# Side-chain changes in a minibinder against an archaeal Roadblock/LAMTOR2 protein

The surface covered by the minibinder comprised a largely nonpolar helical face, an adjoining loop and an exposed strand edge of its target, an archaeal Roadblock/LAMTOR2 domain-containing protein. All structures and binding effects described here were computed, and none was measured.

Target sequence: MKPGEAIKIRGIIGAGIFDVSGRLITYSSKTLTPEQADSTAMLCGTVYNLIGSIASLYSRFCGLRMDPVRRIDIYSSDFAISLMCSSRGCAGIIYNVNEIGKEKVEELLEGMVESIE

Starting binder sequence: RRIRIRVGDFDFEFDFDDDSDDDDEDEFEAEVLRLLASNPDFPRFIRLLPSFLGSEDFRMRARGENGNVLEVEIEIVDD

Predicted starting complex, target first:
Amino acid sequence: MKPGEAIKIRGIIGAGIFDVSGRLITYSSKTLTPEQADSTAMLCGTVYNLIGSIASLYSRFCGLRMDPVRRIDIYSSDFAISLMCSSRGCAGIIYNVNEIGKEKVEELLEGMVESIE
Amino acid sequence: RRIRIRVGDFDFEFDFDDDSDDDDEDEFEAEVLRLLASNPDFPRFIRLLPSFLGSEDFRMRARGENGNVLEVEIEIVDD
């Protein structure tokens, strides 16, 4: 699924593809500027790497196996950012938590990640 | 400026301008603080989040492929 197709779904504010270093590859949104999209991709890449490292440490010291991290959610009051990565790259979605459910978001993220070449 | 961080059941603080001993910390906390202090993108990340999300308190959830979940909460503390 491409970002332009994802944003047609009710509750999706933005959708994008980025690499693990946080570089934006492609993006669609009705409301976000290109600068905001670039900042979101950098945020997602930073979160993926930081939380991945913390999860690895937590697994080592506390015994909760977390590797590999499949999905990360970042919550705000009314919206969330969710991301999913594979060896080919990362997909991210900004969405309204009151208009779309977590299972649908996961389905969209999986479709987007599978479409990364 | 100081950051309060919760990783699972662990609570600790990170101070950007104080890299001296967090002396009584356990090994896990020390390693997390060292990880944060060594990441050149972390200060920029902390500066950008409040303006982007409109909040100085944000929660993150990581899910592994086995279904296990780790919650991380970061709060930016004003001076």
């Amino acid at each position: 699924m491409k970002p332009g197709e994802a944003i047609k779904i009710r509750g999706i504010i933005g959708a994008g593809i980025f690499d693990v270093s946080g570089r934006l590859i492609t993006y669609s949104s009705k409301t976000l500027t290109p600068e905001q999209a670039d900042s979101t991709a950098m945020l997602c890449g930073t979160v993926y790497n930081l939380i991945g490292s913390i999860a690895s440490l937590y697994s080592r010291f506390c015994g909760l196996r977390m590797d590999p991290v499949r999905r990360i959610d970042i919550y705000s009051s009314d919206f969330a950012i969710s991301l999913m990565c594979s060896s080919r790259g990362c997909a991210g979605i900004i969405y309204n938590v009151n208009e779309i459910g977590k299972e649908k978001v996961e389905e969209l993220l999986e479709g987007m990640v599978e479409s990364i070449e | 400026r100081r950051i309060r961080i919760r990783v699972g059941d662990f609570d600790f603080e990170f101070d950007f301008d104080d890299d001296s001993d967090d002396d009584d910390e356990d090994e896990f906390e020390a390693e997390v603080l060292r990880l944060l202090a060594s990441n050149p993108d972390f200060p920029r990340f902390i500066r950008l989040l409040p303006s982007f999300l409109g909040s100085e308190d944000f929660r993150m959830r990581a899910r592994g492929e086995n279904g296990n979940v780790l919650e991380v909460e970061i709060e930016i503390v004003d001076d």

The binder's two helices lay against the target between Thr40 and Cys62, and its third strand paired with the target backbone from Arg70 to Tyr75. Each candidate was made from, and compared with, the best design at that point, termed the baseline.

## The helical face and its flanks

Candidate 1 combined F45N and E65M, with a neutral predicted effect. In the binder's second helix, Phe45 had rested against target Leu43, Thr46 and Val47, whereas asparagine hydrogen-bonded to Thr46, perhaps offsetting the lost packing. In the loop after the third strand, binder Met65 retained the contacts of glutamate with target Pro68 and Arg70. Neither change was kept.

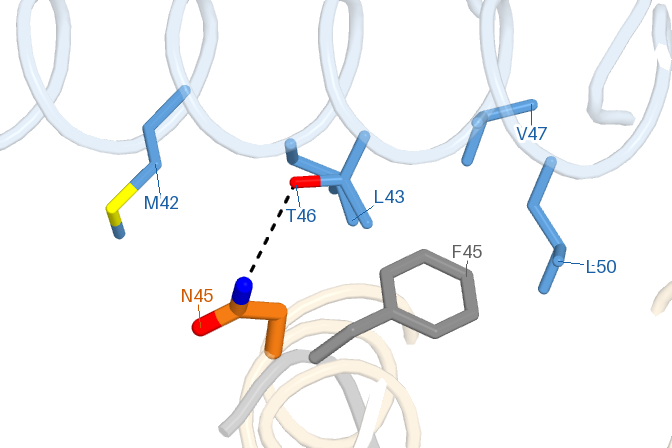
F45N is shown with the old side chain in gray, the new one in orange and target Met42, Leu43, Thr46, Val47 and Leu50 in blue. Each close-up shows one of several predicted models, with close polar atoms joined by dashes; the text counts only contacts that most of the models share.

For candidate 2, L70K, the predicted effect was negative. Leu70, on the binder's fourth strand, had nestled among target Ala55, Tyr58 and Met66, but lysine reached only Met66. Binder Val7 and Met60 also lost contact with target Ile54 and Ile51, respectively. A charged group probably suited this nonpolar patch poorly, and leucine was retained.

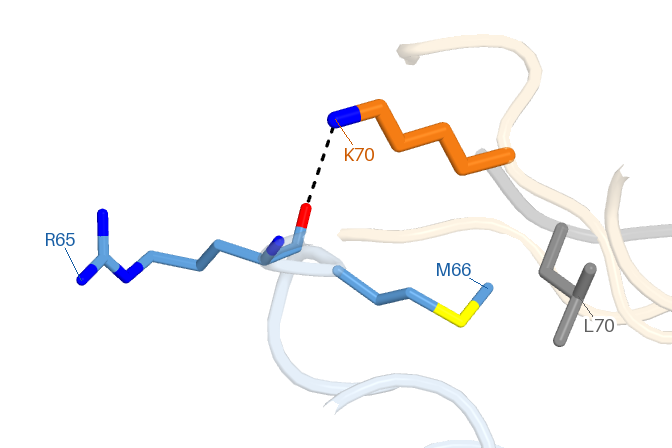
L70K is shown beside target Arg65 and Met66, with the old binder superimposed on the new pose.

Candidate 3 carried F45M and had a positive predicted effect. Binder Met45 kept the contact with target Val47 and exchanged Leu43 and Thr46 for Leu50, while binder Asp41 came to lie against target Thr46. A flexible, nonpolar chain may have followed this helical surface better than a rigid ring. This candidate became the baseline.

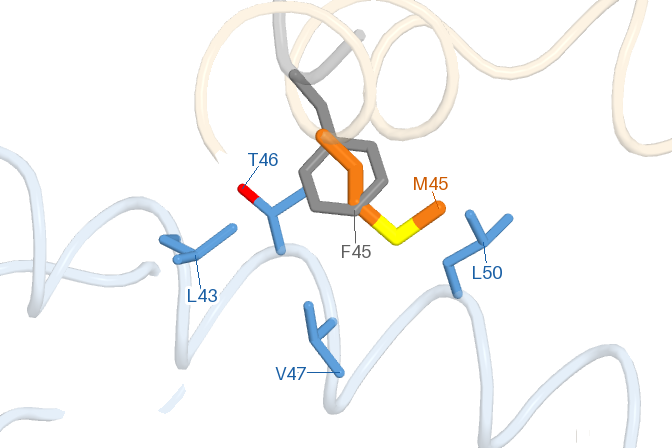
F45M is shown with target Leu43, Thr46, Val47 and Leu50.

In candidate 4, L53R gave a negative predicted effect. Leu53, in the binder's second helix, had touched target Ser76 and Ile81 and hydrogen-bonded to Ser76 through its backbone. Arginine found no stable partner, and farther along the helix binder Met45 separated from target Val47. Leucine, which was kept, probably anchored this end of the helix.

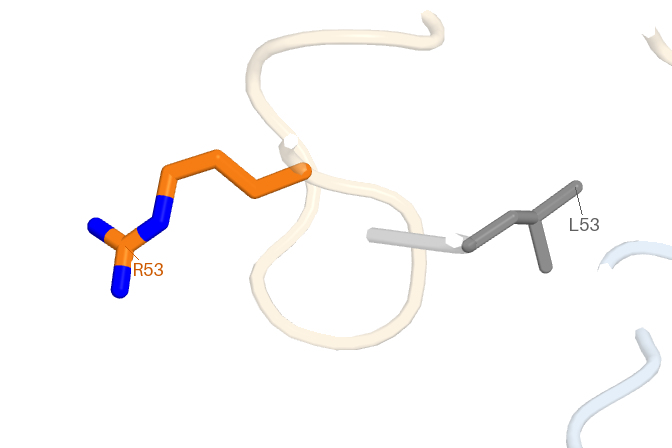
L53R is shown with the old binder superimposed on the new pose and no target residue near enough to draw.

## The strand edge and the binder helices

Candidate 5 paired D57Q with R63E, both on the binder's third strand, and the predicted effect was positive. Position 57 had no persistent target contact before or after. Binder Arg63 had formed a salt bridge with target Glu106 but lay near the like-charged target Arg71. Glutamate preserved the backbone pairing and bridged to target Arg70, although it placed a negative charge near Glu106. A better charge match with the target arginines was plausible, but the two changes were not tested separately. Both entered the baseline.

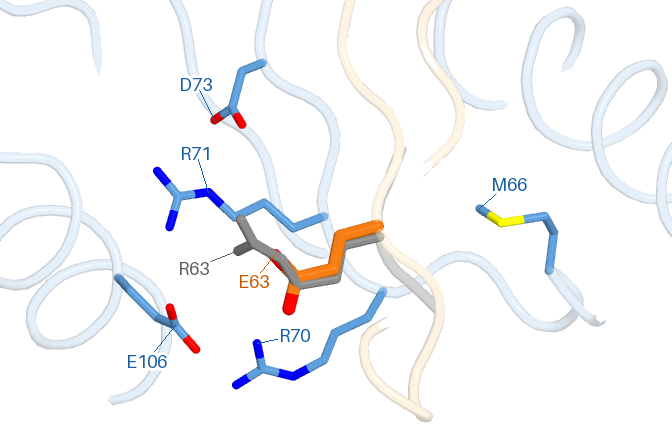
R63E is shown with target Met66, Arg70, Arg71, Asp73 and Glu106.

The predicted effect of F52V, in candidate 6, was positive. In the binder's second helix, Phe52 had contacted target Thr40, Leu43 and Ile81. Valine kept the first two and gained Ser39 in place of Ile81, while binder Phe58 met target Ser76. The smaller nonpolar group may have let the helix settle more comfortably. The change was carried forward.

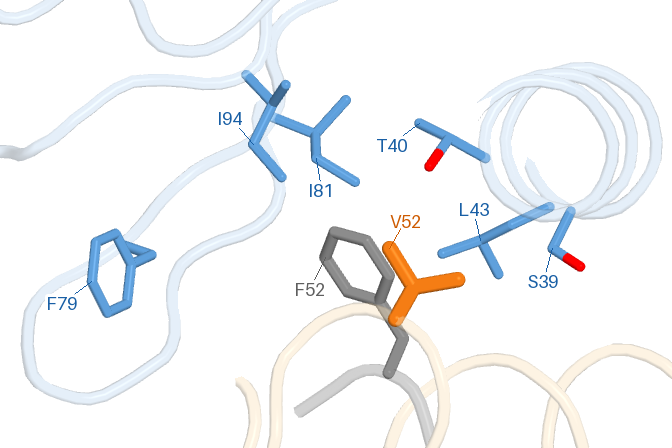
F52V is shown with target Ser39, Thr40, Leu43, Phe79, Ile81 and Ile94.

Candidate 7 introduced V32R and E65D, with a strongly negative predicted effect. Val32, in the binder's first helix, had only grazed target Leu57. Arginine lay against target Tyr58, while binder Phe28 lost target Leu57 and Tyr58, and binder Glu27 lost target Phe61. Binder Asp65 kept its backbone hydrogen bond to target Pro68 but no longer packed against Pro68 or Arg70. The bulky, charged arginine may have disturbed the first helix, although this pair alone could not establish the cause. Both changes were discarded.

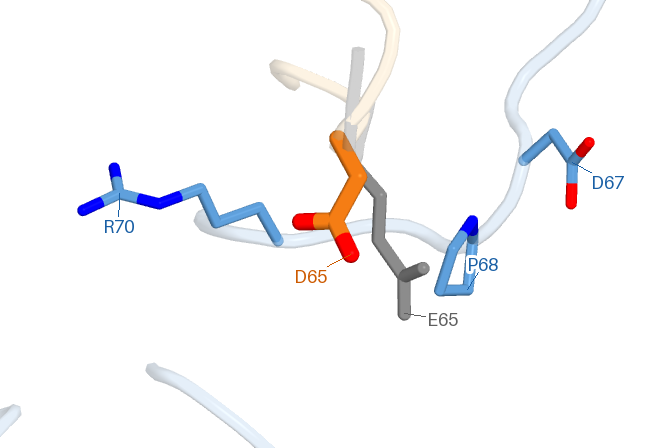
E65D is shown with target Asp67, Pro68 and Arg70.

## The paired strands

With R59Y and N66S, candidate 8 left predicted binding about unchanged. Binder Tyr59, like arginine, paired with the backbone of target Tyr75 and leaned against that residue. In the binder loop, Ser66 reproduced the hydrogen bond from asparagine to the backbone of target Arg65. These interactions apparently did not require the original side chains, and the baseline stood.

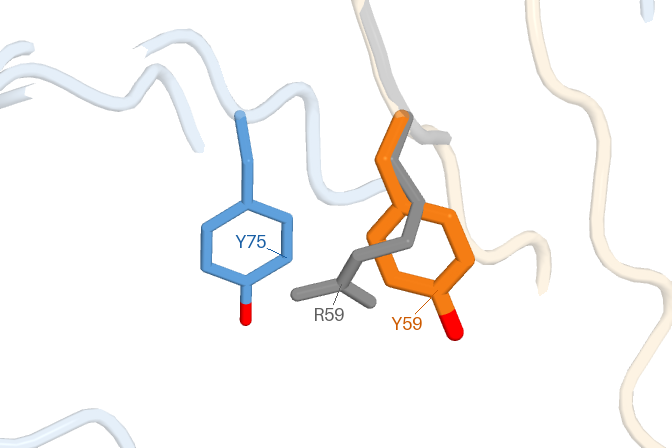
R59Y is shown beside target Tyr75.

Candidate 9 combined R59Y with M60I, and its predicted effect was neutral. Binder Tyr59 again preserved the contacts with target Tyr75, and binder Ile60 occupied the site of methionine among target Val47, Ile51 and Ile74. One aliphatic group seemed able to stand in for another there. Neither change was adopted.

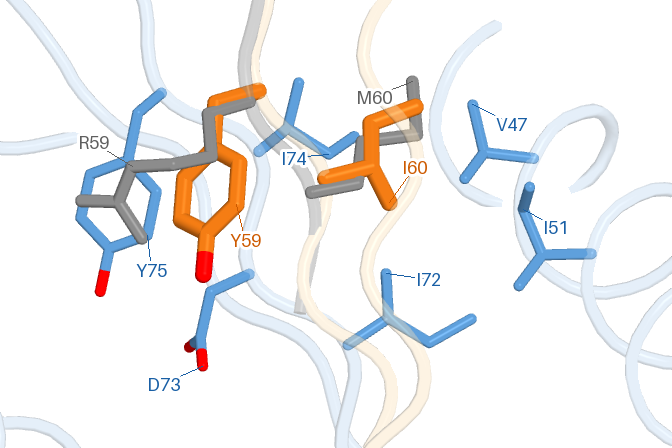
M60I and R59Y are shown with target Val47, Ile51, Ile72, Asp73, Ile74 and Tyr75.

E63T, in candidate 10, had no appreciable predicted effect. Binder Thr63 maintained the backbone hydrogen bonds to target Arg70 and Arg71, shedding both the salt bridge to Arg70 and the like-charge approach to Glu106. Binder Arg61 also lost its salt bridge with target Asp73. Lost attraction and relieved repulsion may have roughly cancelled. Glutamate remained in the baseline, although its charge appeared dispensable.

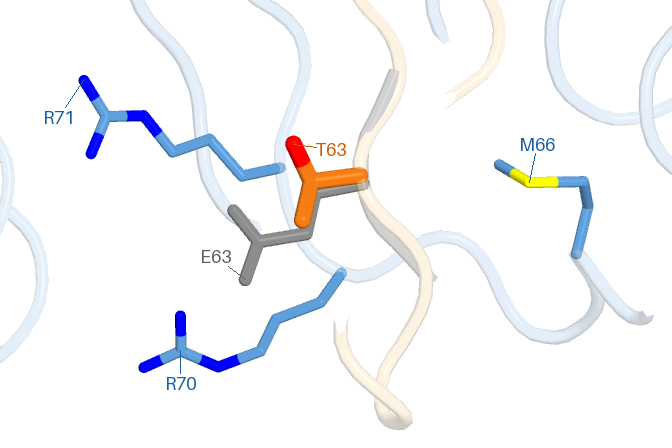
E63T is shown with target Met66, Arg70 and Arg71.

## The helical face and the adjoining loop

For candidate 11, M45E, the predicted effect was strongly negative. Binder Met45 had covered target Val47 and Leu50, whereas glutamate turned to target Met42 and hydrogen-bonded to Thr46. Binder Asp41 lost its contact with that threonine. Because uncharged asparagine had been tolerated here in candidate 1, the likely cost was stripping water from a charged group on a largely nonpolar face. Methionine stayed.

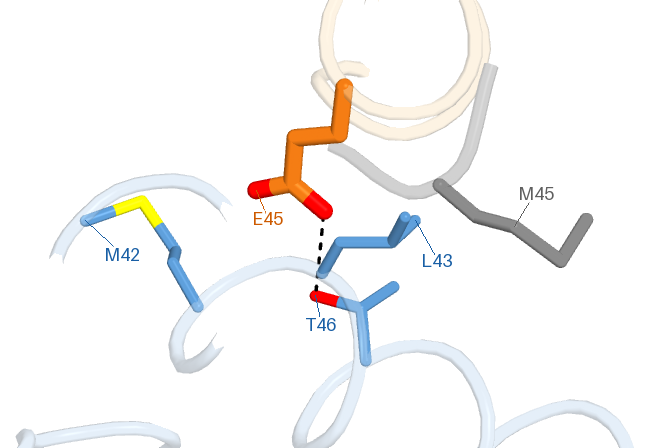
M45E is shown with target Met42, Leu43 and Thr46, the old binder overlaid on the new pose.

Candidate 12 carried V7I, which was neutral in the prediction. On the binder's first strand, valine and isoleucine both touched target Ile54. The extra carbon reached no new partner, and the change was not retained.

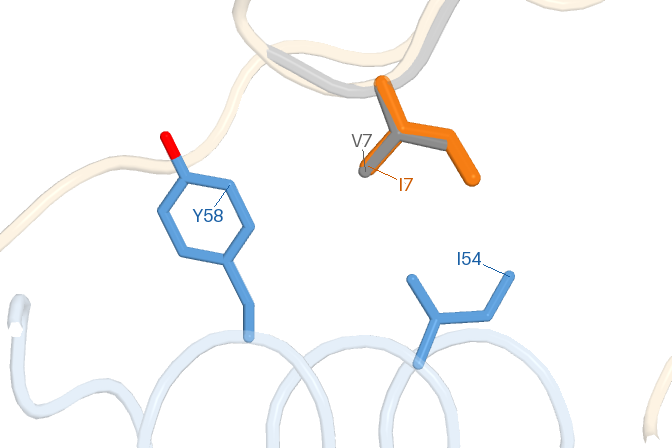
V7I is shown beside target Ile54 and Tyr58.

Together, E63S and N68W gave candidate 13 a neutral predicted effect. Binder Ser63 kept the strand pairing without the salt bridge. On the binder's fourth strand, Asn68 had touched target Leu64 and bonded to the backbone of Arg65. Tryptophan instead spread over target Ala55, Met66, Asp67 and Val69 and hydrogen-bonded to Asp67. Meanwhile, binder Phe10 and Phe28 withdrew from target Cys62, so losses elsewhere may have offset the broader loop contact. The baseline was unchanged.

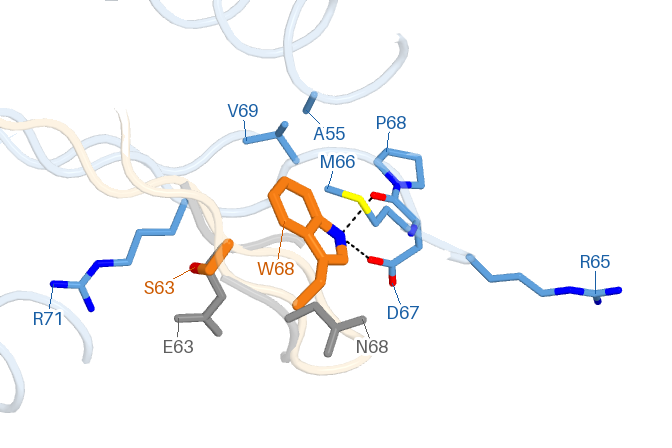
N68W and E63S are shown with target Ala55, Arg65 through Val69, and Arg71.

Candidate 14, L35H, made little difference to predicted binding. Leu35, in the binder's first helix, had spanned target Leu50, Ser53, Ile54 and Leu57, whereas histidine touched only Ser53 and Leu57. The contacts did not explain why this loss was tolerated. Leucine was kept.

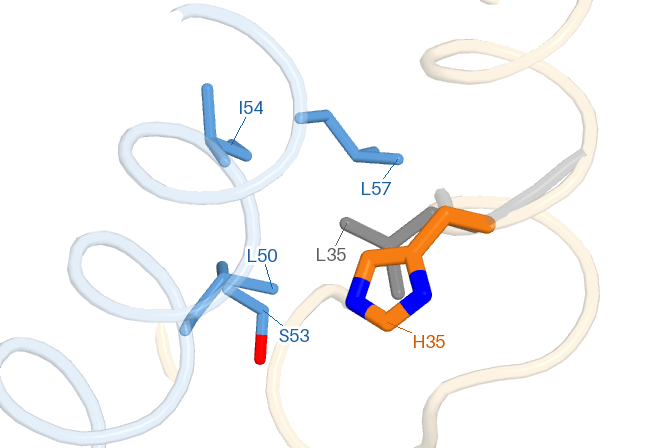
L35H is shown with target Leu50, Ser53, Ile54 and Leu57.

## The binder's third strand and second helix

M60I alone, in candidate 15, had a neutral predicted effect. Isoleucine extended from the binder's third strand to target Val47, Ile51 and Ile74, just as methionine had. This agreed with candidate 9 and suggested that the site accepted either nonpolar shape. The baseline kept methionine.

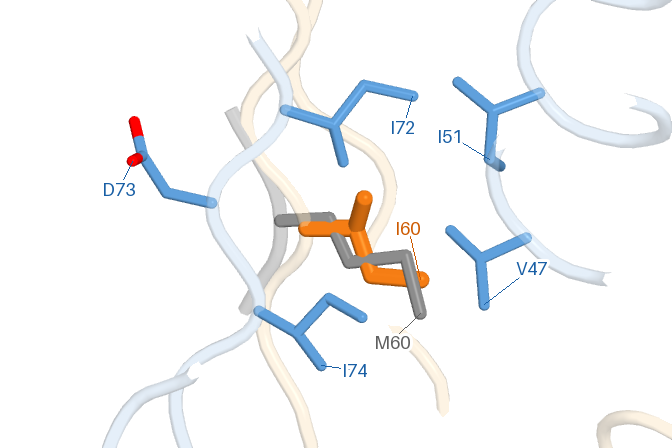
M60I is shown with target Val47, Ile51, Ile72, Asp73 and Ile74.

Candidate 16 joined E63N to E65D, with no net predicted effect. Binder Asn63 preserved the strand pairing and traded the salt bridge for hydrogen bonds to target Arg71 and Asp73. Binder Asp65 held target Pro68 but no longer reached Arg70. Neither change was adopted. The tolerance of E65D here pointed to V32R as the likelier cause of the decline in candidate 7.

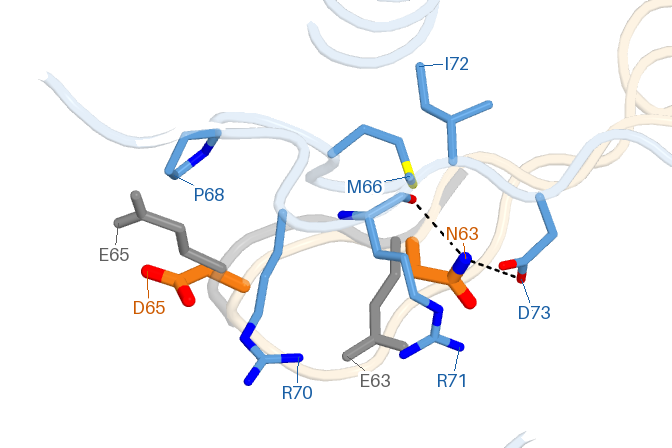
E63N and E65D are shown with target Met66, Pro68 and Arg70 through Asp73.

In candidate 17, the predicted effect of F42H was negative. Both rings, projecting from the binder's second helix, contacted target Leu50, but nearby packing shifted: binder Leu35 lost target Leu57 and binder Asp41 lost target Thr46, while binder Leu36 gained target Leu50. The more polar histidine was probably a poorer partner for that leucine, and phenylalanine was retained.

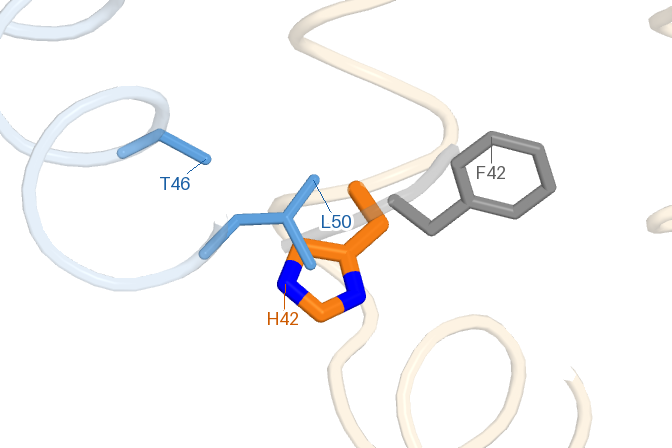
F42H is shown beside target Thr46 and Leu50.

## The whole interface

The best design was candidate 6, which carried F45M, F52V, D57Q and R63E. Its predicted binding was far better than that of the starting design, and its interface was modelled with confidence.

Final binder sequence: RRIRIRVGDFDFEFDFDDDSDDDDEDEFEAEVLRLLASNPDFPRMIRLLPSVLGSEQFRMRAEGENGNVLEVEIEIVDD

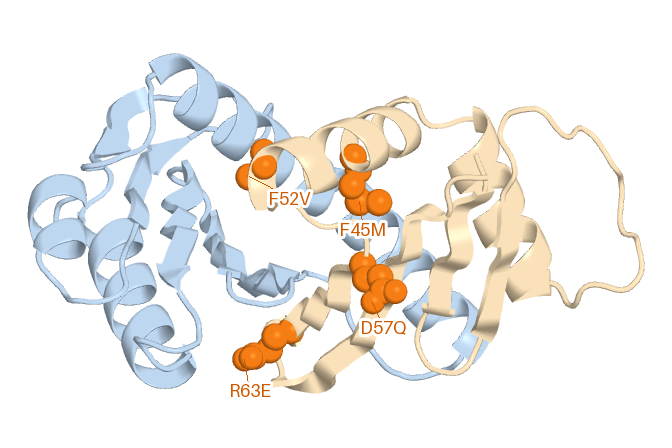
The final complex is shown with the target in pale blue, the binder in pale orange and the side chains that differ from the start as orange spheres.

On the target's helical face and its flanks, the predictions favored nonpolar side chains of suitable shape. Binder Phe42 and a flexible Met45 covered the region of target Val47 and Leu50, and a compact binder Val52 sat by target Thr40 and Leu43. Binder Leu53 reached target Ile81, and binder Leu70 met target Ala55, Tyr58 and Met66. Binder position 60 accepted methionine or isoleucine. Binder Phe28 packed broadly around target Tyr58 and Phe61 but was never varied.

Along the strand edge, the modelled interface rested on backbone pairing through binder positions 59, 61 and 63, and it tolerated varied side chains at 59 and 63. Designs with glutamate or a small, uncharged polar residue at 63 fared alike, and the gain on replacing arginine there was seen only together with D57Q.

The predictions disfavored glutamate at binder position 45, arginine at 53, lysine at 70, histidine at 42 and probably arginine at 32. Overall, they favored keeping charge off the nonpolar patches while preserving the strand pairing.